# Tuning a nanobody against a CoA-binding protein

The target, a CoA-binding protein from a Spirochaetota bacterium (possibly one domain of it): MENLIRDYLIGKTFAVVGASRNPSKFGYQVFRNLLMRGKTVYPINPNIDEIDGIKVYKSIIEIPEVPFGAHFIVPPTVTEKVLEDVIKKGINYVWMQPGSESKRAIELCKNNGINVIYNRCILQIPV

The starting binder, a nanobody: EVQLVESGGGTVQPGGSLRLSCEVSGTLSGVLRYGWDRQAPGKQRELVATISPDGKTNYADSVKGRFAISRDKDKNTVYLEMNNLKPEDTAVYYCDVLRRLGRPGRYDFSWGQGTQVTVSS

Here is the predicted structure of the unmutated complex.
Amino acid sequence: MENLIRDYLIGKTFAVVGASRNPSKFGYQVFRNLLMRGKTVYPINPNIDEIDGIKVYKSIIEIPEVPFGAHFIVPPTVTEKVLEDVIKKGINYVWMQPGSESKRAIELCKNNGINVIYNRCILQIPV
Amino acid sequence: EVQLVESGGGTVQPGGSLRLSCEVSGTLSGVLRYGWDRQAPGKQRELVATISPDGKTNYADSVKGRFAISRDKDKNTVYLEMNNLKPEDTAVYYCDVLRRLGRPGRYDFSWGQGTQVTVSS
């Protein structure tokens, strides 16, 4: 797991599924954490248009490139559904924040050759 | 390159007030917003307040009604007025700026060295 986390954090481009406009929500905090790390960030949320002036995409499919990784801060059933788009887009790294994972979601990643991180919070790793 | 220099931190008693200042210089094209973060010992860095170039503000729930962010466009200076300070406000406070870099998904998020605020009796 630790080598996988290091490989993930070396990546430069990320989708953030469940990005939030609310500064008190993990979806905002993770989105901001990746910006603080100097990453290219594509926030994904079908219900909002922007966060802090940054364009929010309705889906992973709409992103104008293939991100290195996708970070999930959504309920597990949403993770499972959005993983179909991750596979179609060709994203090879997934991080499921605590509460976003399920056994099915983790197995779907593994069965499709996607490197998956779970049960770890990126906010507890120094920037 | 953007440079940010925070000042105005110090030690105050609970209920006290402080005004933080942040001088911003360098490349300021594409600014989406200015902000203040803070980081308490053993805690994650968190957003305190933001202000857009046209003056729209946003605040963390923990500081609403007590803190006010403002900007002096002529001096390129961002301020944080902190009132009714509480021990939980003790942290290093960082001024930051978020700029669009012209390509989708590309941003510059810069911050200064920080200024210490300590609220203790």
């Amino acid at each position: 797991m630790e080598n996988l986390i290091r490989d993930y954090l070396i990546g430069k481009t990320f989708a953030v599924v469940g990005a939030s406009r609310n500064p008190s929500k993990f979806g905002y905090q993770v989105f901001r954490n990746l910006l603080m790390r100097g990453k290219t960030v594509y926030p994904i949320n079908p219900n909002i248009d922007e966060i802090d002036g940054i364009k929010v995409y309705k889906s992973i499919i709409e992103i104008p490139e293939v991100p290195f990784g996708a970070h999930f801060i959504v309920p597990p059933t949403v993770t499972e559904k959005v993983l179909e788009d991750v596979i179609k887009k060709g994203i090879n790294y997934v991080w499921m924040q605590p509460g976003s994972e399920s056994k099915r979601a983790i197995e779907l990643c593994k069965n499709n050759g996607i490197n998956v991180i779970y049960n770890r919070c990126i906010l507890q790793i120094p920037v | 390159e953007v440079q940010l220099v925070e000042s105005g931190g110090g030690t105050v008693q609970p209920g006290g007030s402080l005004r933080l200042s942040c001088e911003v210089s360098g490349t300021l094209s594409g600014v989406l917003r200015y902000g203040w973060d803070r980081q308490a010992p053993g805690k994650q860095r968190e957003l305190v307040a933001t202000i857009s170039p046209d003056g729209k503000t946003n605040y963390a729930d923990s500081v609403k009604g007590r803190f006010a962010i403002s900007r002096d466009k002529d001096k390129n200076t961002v301020y944080l007025e902190m009132n009714n300070l509480k021990p939980e406000d003790t942290a290093v406070y960082y001024c930051d700026v978020l700029r669009r870099l012209g390509r989708p998904g590309r941003y510059d998020f810069s911050w200064g060295q920080g200024t210490q605020v300590t609220v203790s009796s």

The target site spans helical residues (Tyr28, Arg32, Leu35, Met36, Leu123), a strand (Thr40 to Tyr42) and loops that include Arg21 to Ser24, Glu50 and Asp52 to Ile54. Numbering runs sequentially along each chain rather than by an antibody scheme.

All structures and binding effects here are computed, not measured. Each trial changes one binder residue in the incumbent, the best design so far.

## Arg33→Asn

Is Arg33→Asn, in CDR1, an improvement on the starting binder?

Result: Yes, a predicted improvement, and it becomes the incumbent. Arginine forms a salt bridge with target Asp52 but sits near the equally positive target Arg32. Asparagine hydrogen-bonds to that aspartate without bringing a charge, so relief from repulsion probably outweighs the lost bridge.

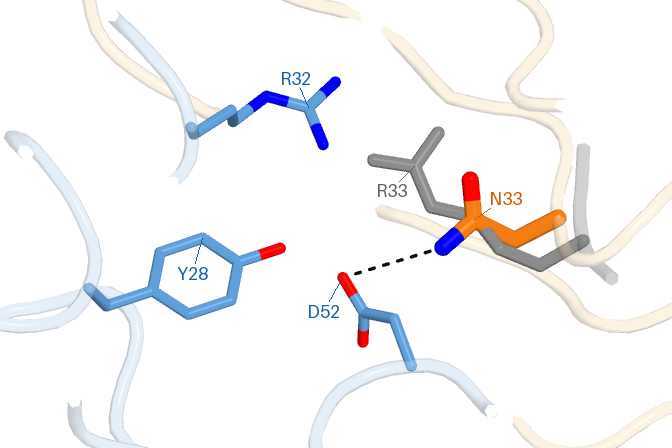
Arg33→Asn beside target Tyr28, Arg32 and Asp52, with the old side chain gray, the new one orange and target residues blue. These views use one predicted model apiece and draw its polar contacts as dashes; a bond that most other predictions lack is treated as absent in the text.

## Tyr107→Trp

Does Tyr107→Trp, in CDR3, leave binding better or worse?

Result: Far worse, by prediction. Tyrosine rests against the target's hydrophobic Leu35 and Ile54, whereas the tryptophan variant cannot be placed reliably. The larger ring may not fit.

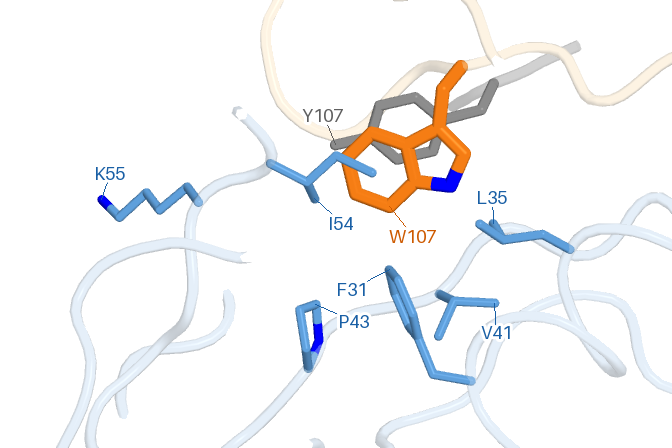
Tyr107→Trp among target residues including Leu35, Val41 and Ile54.

## Phe109→Met

Does Phe109→Met, in CDR3, bring stronger binding?

Result: No, predicted binding weakens. Both side chains lie against target Arg32, Leu35 and Met36, but binder Leu32, Asn33 and Asp61 lose contacts elsewhere. A flexible chain may brace this design less well than a ring.

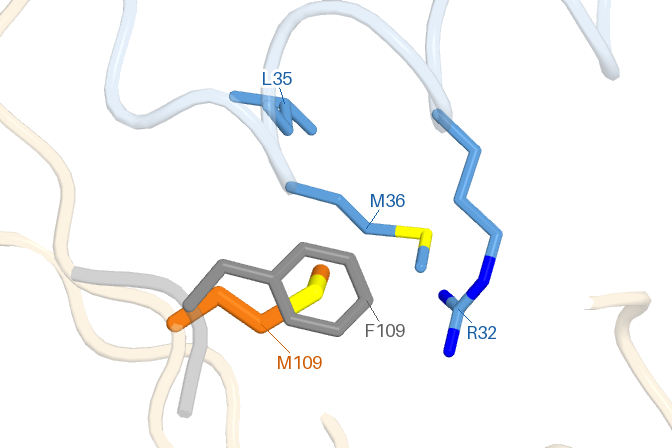
Phe109→Met with target Arg32, Leu35 and Met36.

## Arg100→Phe

Good or bad for binding: Arg100→Phe, in CDR3?

Result: Good, as modelled, and the change is kept. Arginine hydrogen-bonds to the backbone of target Gly53, while phenylalanine makes no lasting contact. Binder Leu98 shifts from target Leu35 to Ile54, and binder Asn33 now bonds to the backbone of target Asp52. The benefit may be indirect, as these contacts do not clearly explain it.

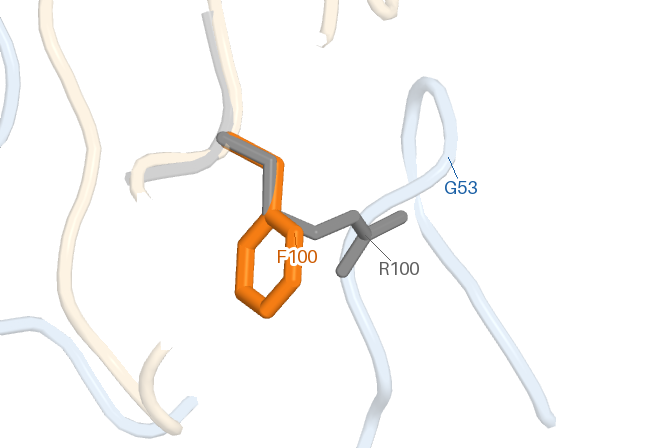
Arg100→Phe near target Gly53.

## Asp96→Glu

With Asp96→Glu in CDR3, does the binder hold on any differently?

Result: Yes, it is predicted to lose much of its hold. Either acid forms a salt bridge with target Arg32, and the variant even gains hydrogen bonds elsewhere. The contacts leave the drop unexplained, though the longer side chain may be cramped.

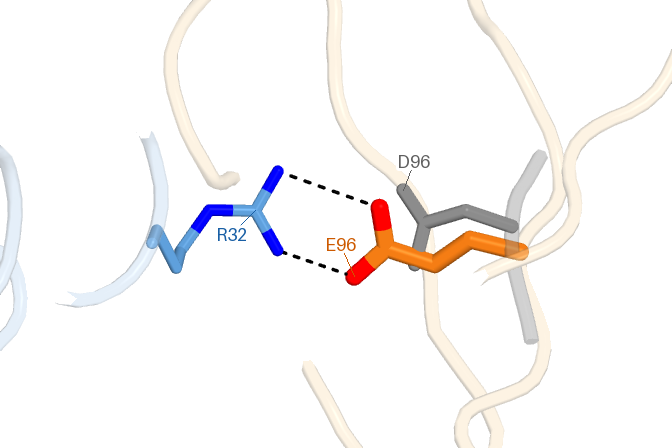
Asp96→Glu with target Arg32.

## Arg106→Phe

Is Arg106→Phe, in CDR3, an improvement on the incumbent?

Result: No, it is a large predicted step backward. Both residues touch target Thr40, but binder Pro104 loses its backbone hydrogen bond to target Tyr42, and binder Asn33 its bond to the backbone of target Asp52. The ring may unsettle how CDR3 meets the strand.

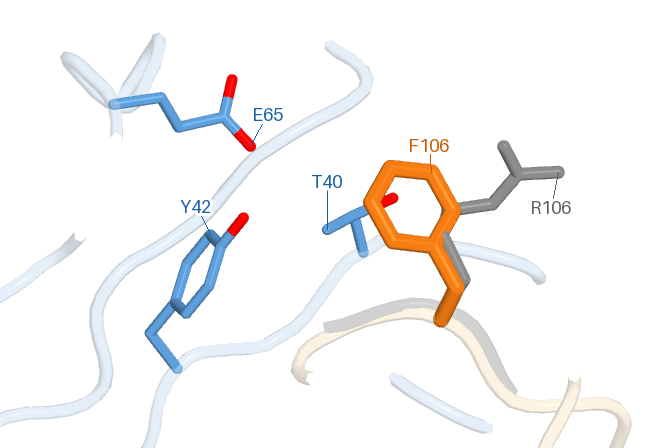
Arg106→Phe with target Thr40, Tyr42 and Glu65.

## Tyr107→Thr

Does Tyr107→Thr leave binding better or worse?

Result: Far worse in the model. Tyrosine's contact with target Leu35 and Ile54 gives way to an uncertain placement of the binder. Threonine is probably too short to cover them, which, together with tryptophan, suggests a narrow size tolerance.

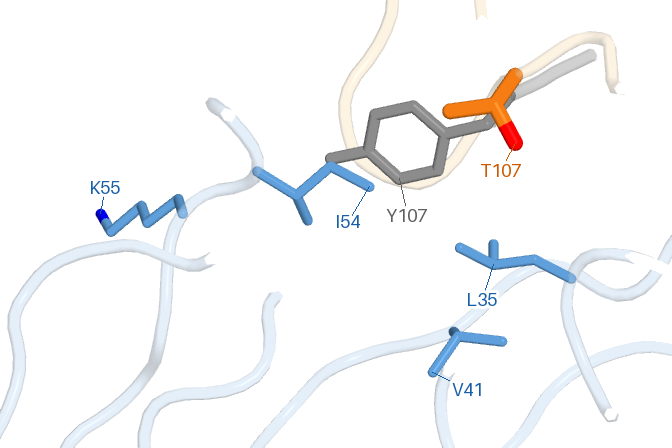
Tyr107→Thr with target Leu35, Val41, Ile54 and Lys55.

## Gly105→Tyr

Does Gly105→Tyr, in CDR3, bring stronger binding?

Result: No, computed binding weakens sharply. Glycine pairs backbone to backbone with target Val41. Tyrosine instead hydrogen-bonds to target Thr40 and Tyr57 and leans on Tyr42 and Pro64, while binder Pro104 and Arg106 lose their strand contacts. The close backbone pairing, which glycine readily allows, seems to matter more than the new interactions.

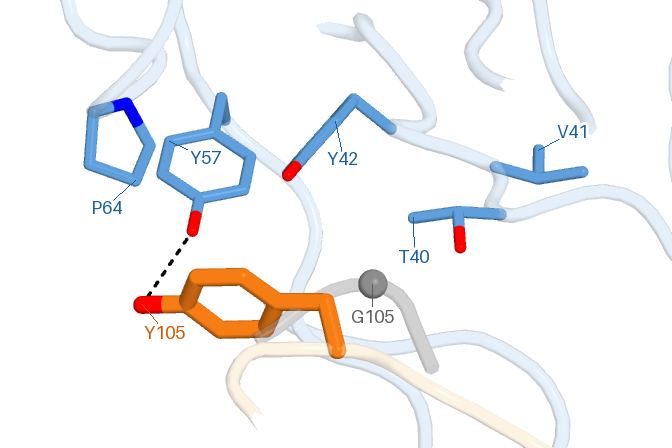
Gly105→Tyr with target Thr40, Val41, Tyr42, Tyr57 and Pro64.

## Asn33→Thr

Good or bad for binding: Asn33→Thr?

Result: Neither, by prediction, so asparagine stays. Threonine still touches target Asp52 but lacks the hydrogen bond to its backbone, while binder Leu32 regains contact with target Ile54. Being small and neutral may matter more here than that bond.

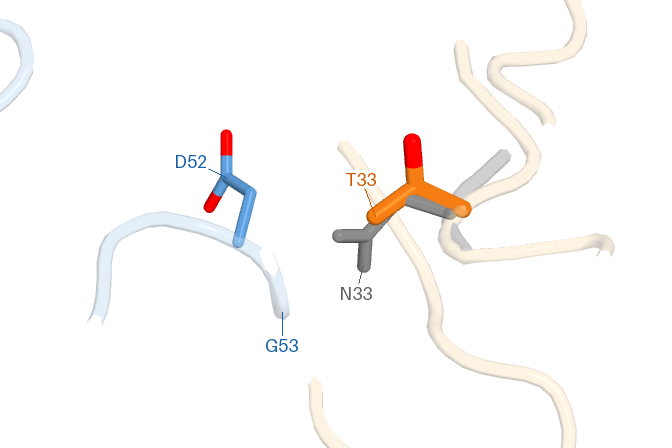
Asn33→Thr with target Asp52 and Gly53.

## Ser52→Arg

With Ser52→Arg in CDR2, does the binder hold on any differently?

Result: Yes, it is expected to hold on better, and this becomes the incumbent. Serine has no consistent partner. Arginine reaches target Glu50 for a salt bridge and lies against target Asp52, to which binder Asn58 now hydrogen-bonds. A long, positive side chain appears to suit this acidic loop.

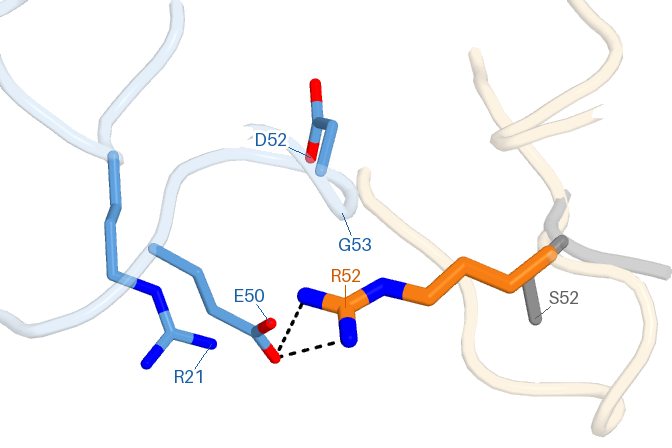
Ser52→Arg with target Arg21, Glu50, Asp52 and Gly53.

## Leu32→Tyr

Is Leu32→Tyr, in CDR1, an improvement on the incumbent?

Result: No, predicted binding falls steeply. Leucine nestles against target Gly53 and Ile54, but with tyrosine no dependable binding arrangement emerges. The bulkier ring may crowd the target's loop.

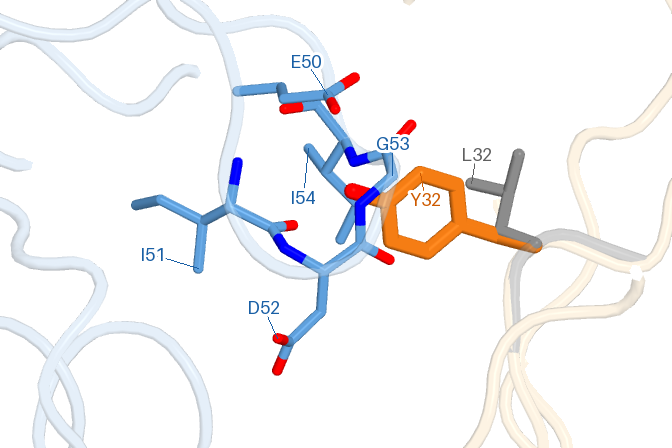
Leu32→Tyr, laid onto the earlier design's pose, beside target Glu50 to Ile54.

## Phe109→Met

Does Phe109→Met leave binding better or worse in the current incumbent?

Result: Neither; predicted binding is about equal, and phenylalanine stays. Methionine again keeps the contacts with target Arg32, Leu35 and Met36. The binder has since acquired Phe100 and Arg52, so the earlier penalty may depend on the surrounding design.

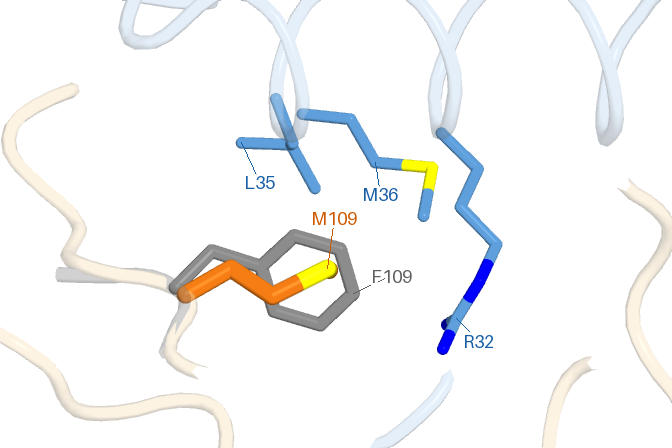
Phe109→Met against target Arg32, Leu35 and Met36.

## Tyr59→Phe

Does Tyr59→Phe, in CDR2, bring stronger binding?

Result: No, modelled binding matches the incumbent, which is retained. Either ring only grazes target Pro23, so the hydroxyl probably contributes little.

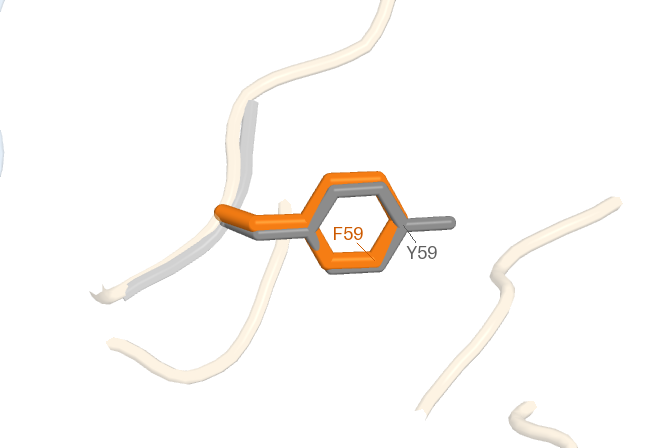
Tyr59→Phe, with no target residue close enough to be drawn.

## Asn33→Arg

Good or bad for binding: Asn33→Arg, restoring the starting residue?

Result: Bad, by a wide predicted margin. A salt bridge with target Asp52 replaces the bond to its backbone, but the positive charge is again near target Arg32. Binder Asn58 also loses its hydrogen bonds to target Arg21 and Asp52. Repulsion is the likely cost, perhaps compounded by binder Arg52 approaching the same aspartate.

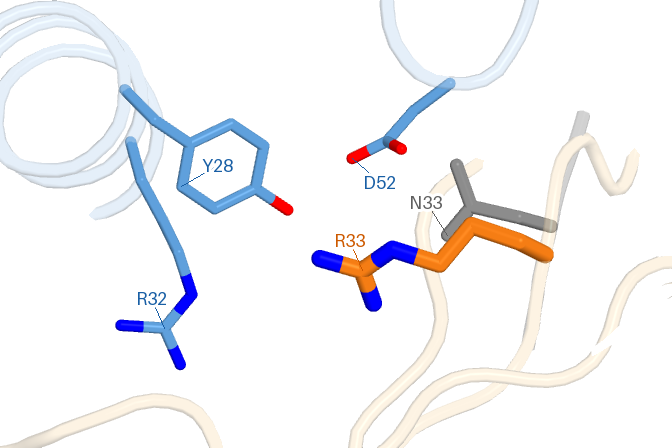
Asn33→Arg with target Tyr28, Arg32 and Asp52.

## Tyr107→Phe

With Tyr107→Phe, does the binder hold on any differently?

Result: Yes, its predicted hold weakens. Phenylalanine preserves the packing with target Leu35 and Ile54, and it fares less badly than tryptophan or threonine did. Ring size seems to matter most, with the hydroxyl adding something the contacts do not reveal.

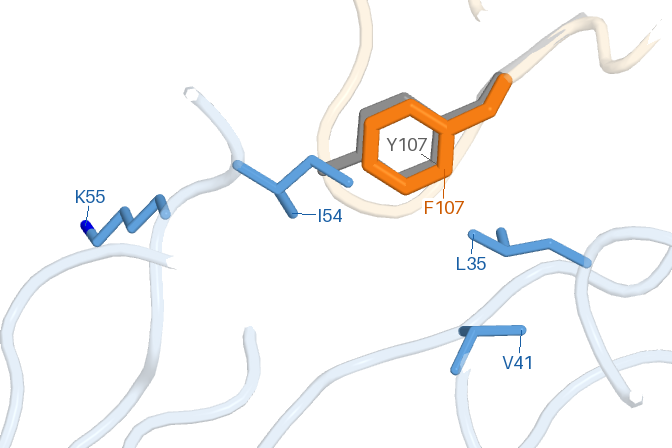
Tyr107→Phe with target Leu35, Val41, Ile54 and Lys55.

## Phe109→Tyr

Is Phe109→Tyr an improvement on the incumbent?

Result: No, it is a major predicted setback. Tyrosine keeps the packing with target Arg32, Leu35 and Met36 and adds a hydrogen bond to that arginine, which loses contact with binder Leu47. The hydroxyl may disturb a snug site that tolerates nonpolar methionine better.

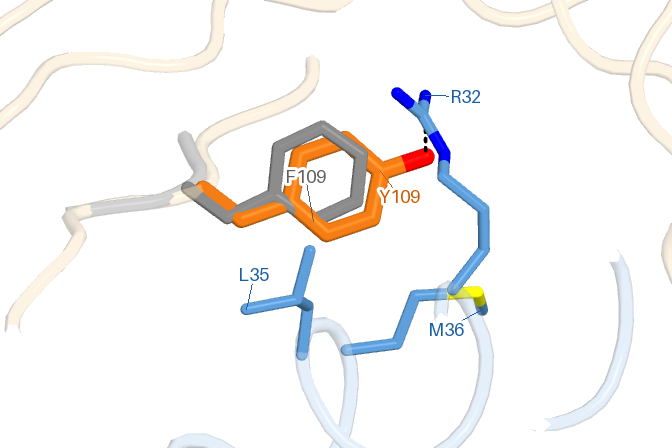
Phe109→Tyr with target Arg32, Leu35 and Met36.

## The final design

The best design overall: EVQLVESGGGTVQPGGSLRLSCEVSGTLSGVLNYGWDRQAPGKQRELVATIRPDGKTNYADSVKGRFAISRDKDKNTVYLEMNNLKPEDTAVYYCDVLRFLGRPGRYDFSWGQGTQVTVSS

It carries Arg33→Asn, Arg100→Phe and Ser52→Arg. It is predicted to bind far better than the starting nanobody, with a confidently modelled interface.

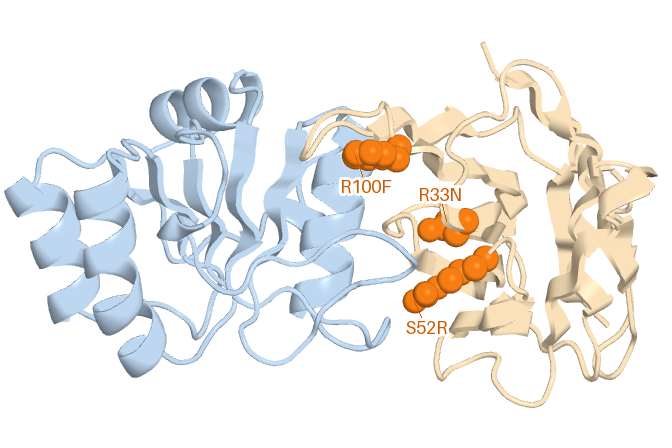
The final complex, with the target pale blue, the binder pale orange and side chains that differ from the start as orange spheres.

## What does this target want from a binder?

Around target Arg32, the predictions favor acidic partners, binder Asp37 and Asp96, with the short aspartate preferred at 96. Binder position 33 does best small and neutral, as asparagine or threonine. Positive charge is favored at binder position 52, where arginine reaches target Glu50.

The hydrophobic surface of target Leu35, Met36 and Ile54 calls for closely fitted side chains: binder Leu32, Tyr107 and Phe109, with methionine a context-dependent alternative at 109. Along the target's strand, the predictions favor keeping binder Gly105 and Arg106, which preserves the backbone pairing. Binder position 100 prefers phenylalanine to arginine despite making no lasting contact, and position 59 accepts tyrosine or phenylalanine.

The predictions argue against arginine at binder position 33, extra bulk at 32, 105 or 107, a short side chain at 107, and a hydroxyl on the ring at 109. Added contacts can accompany weaker predicted binding when they displace existing ones.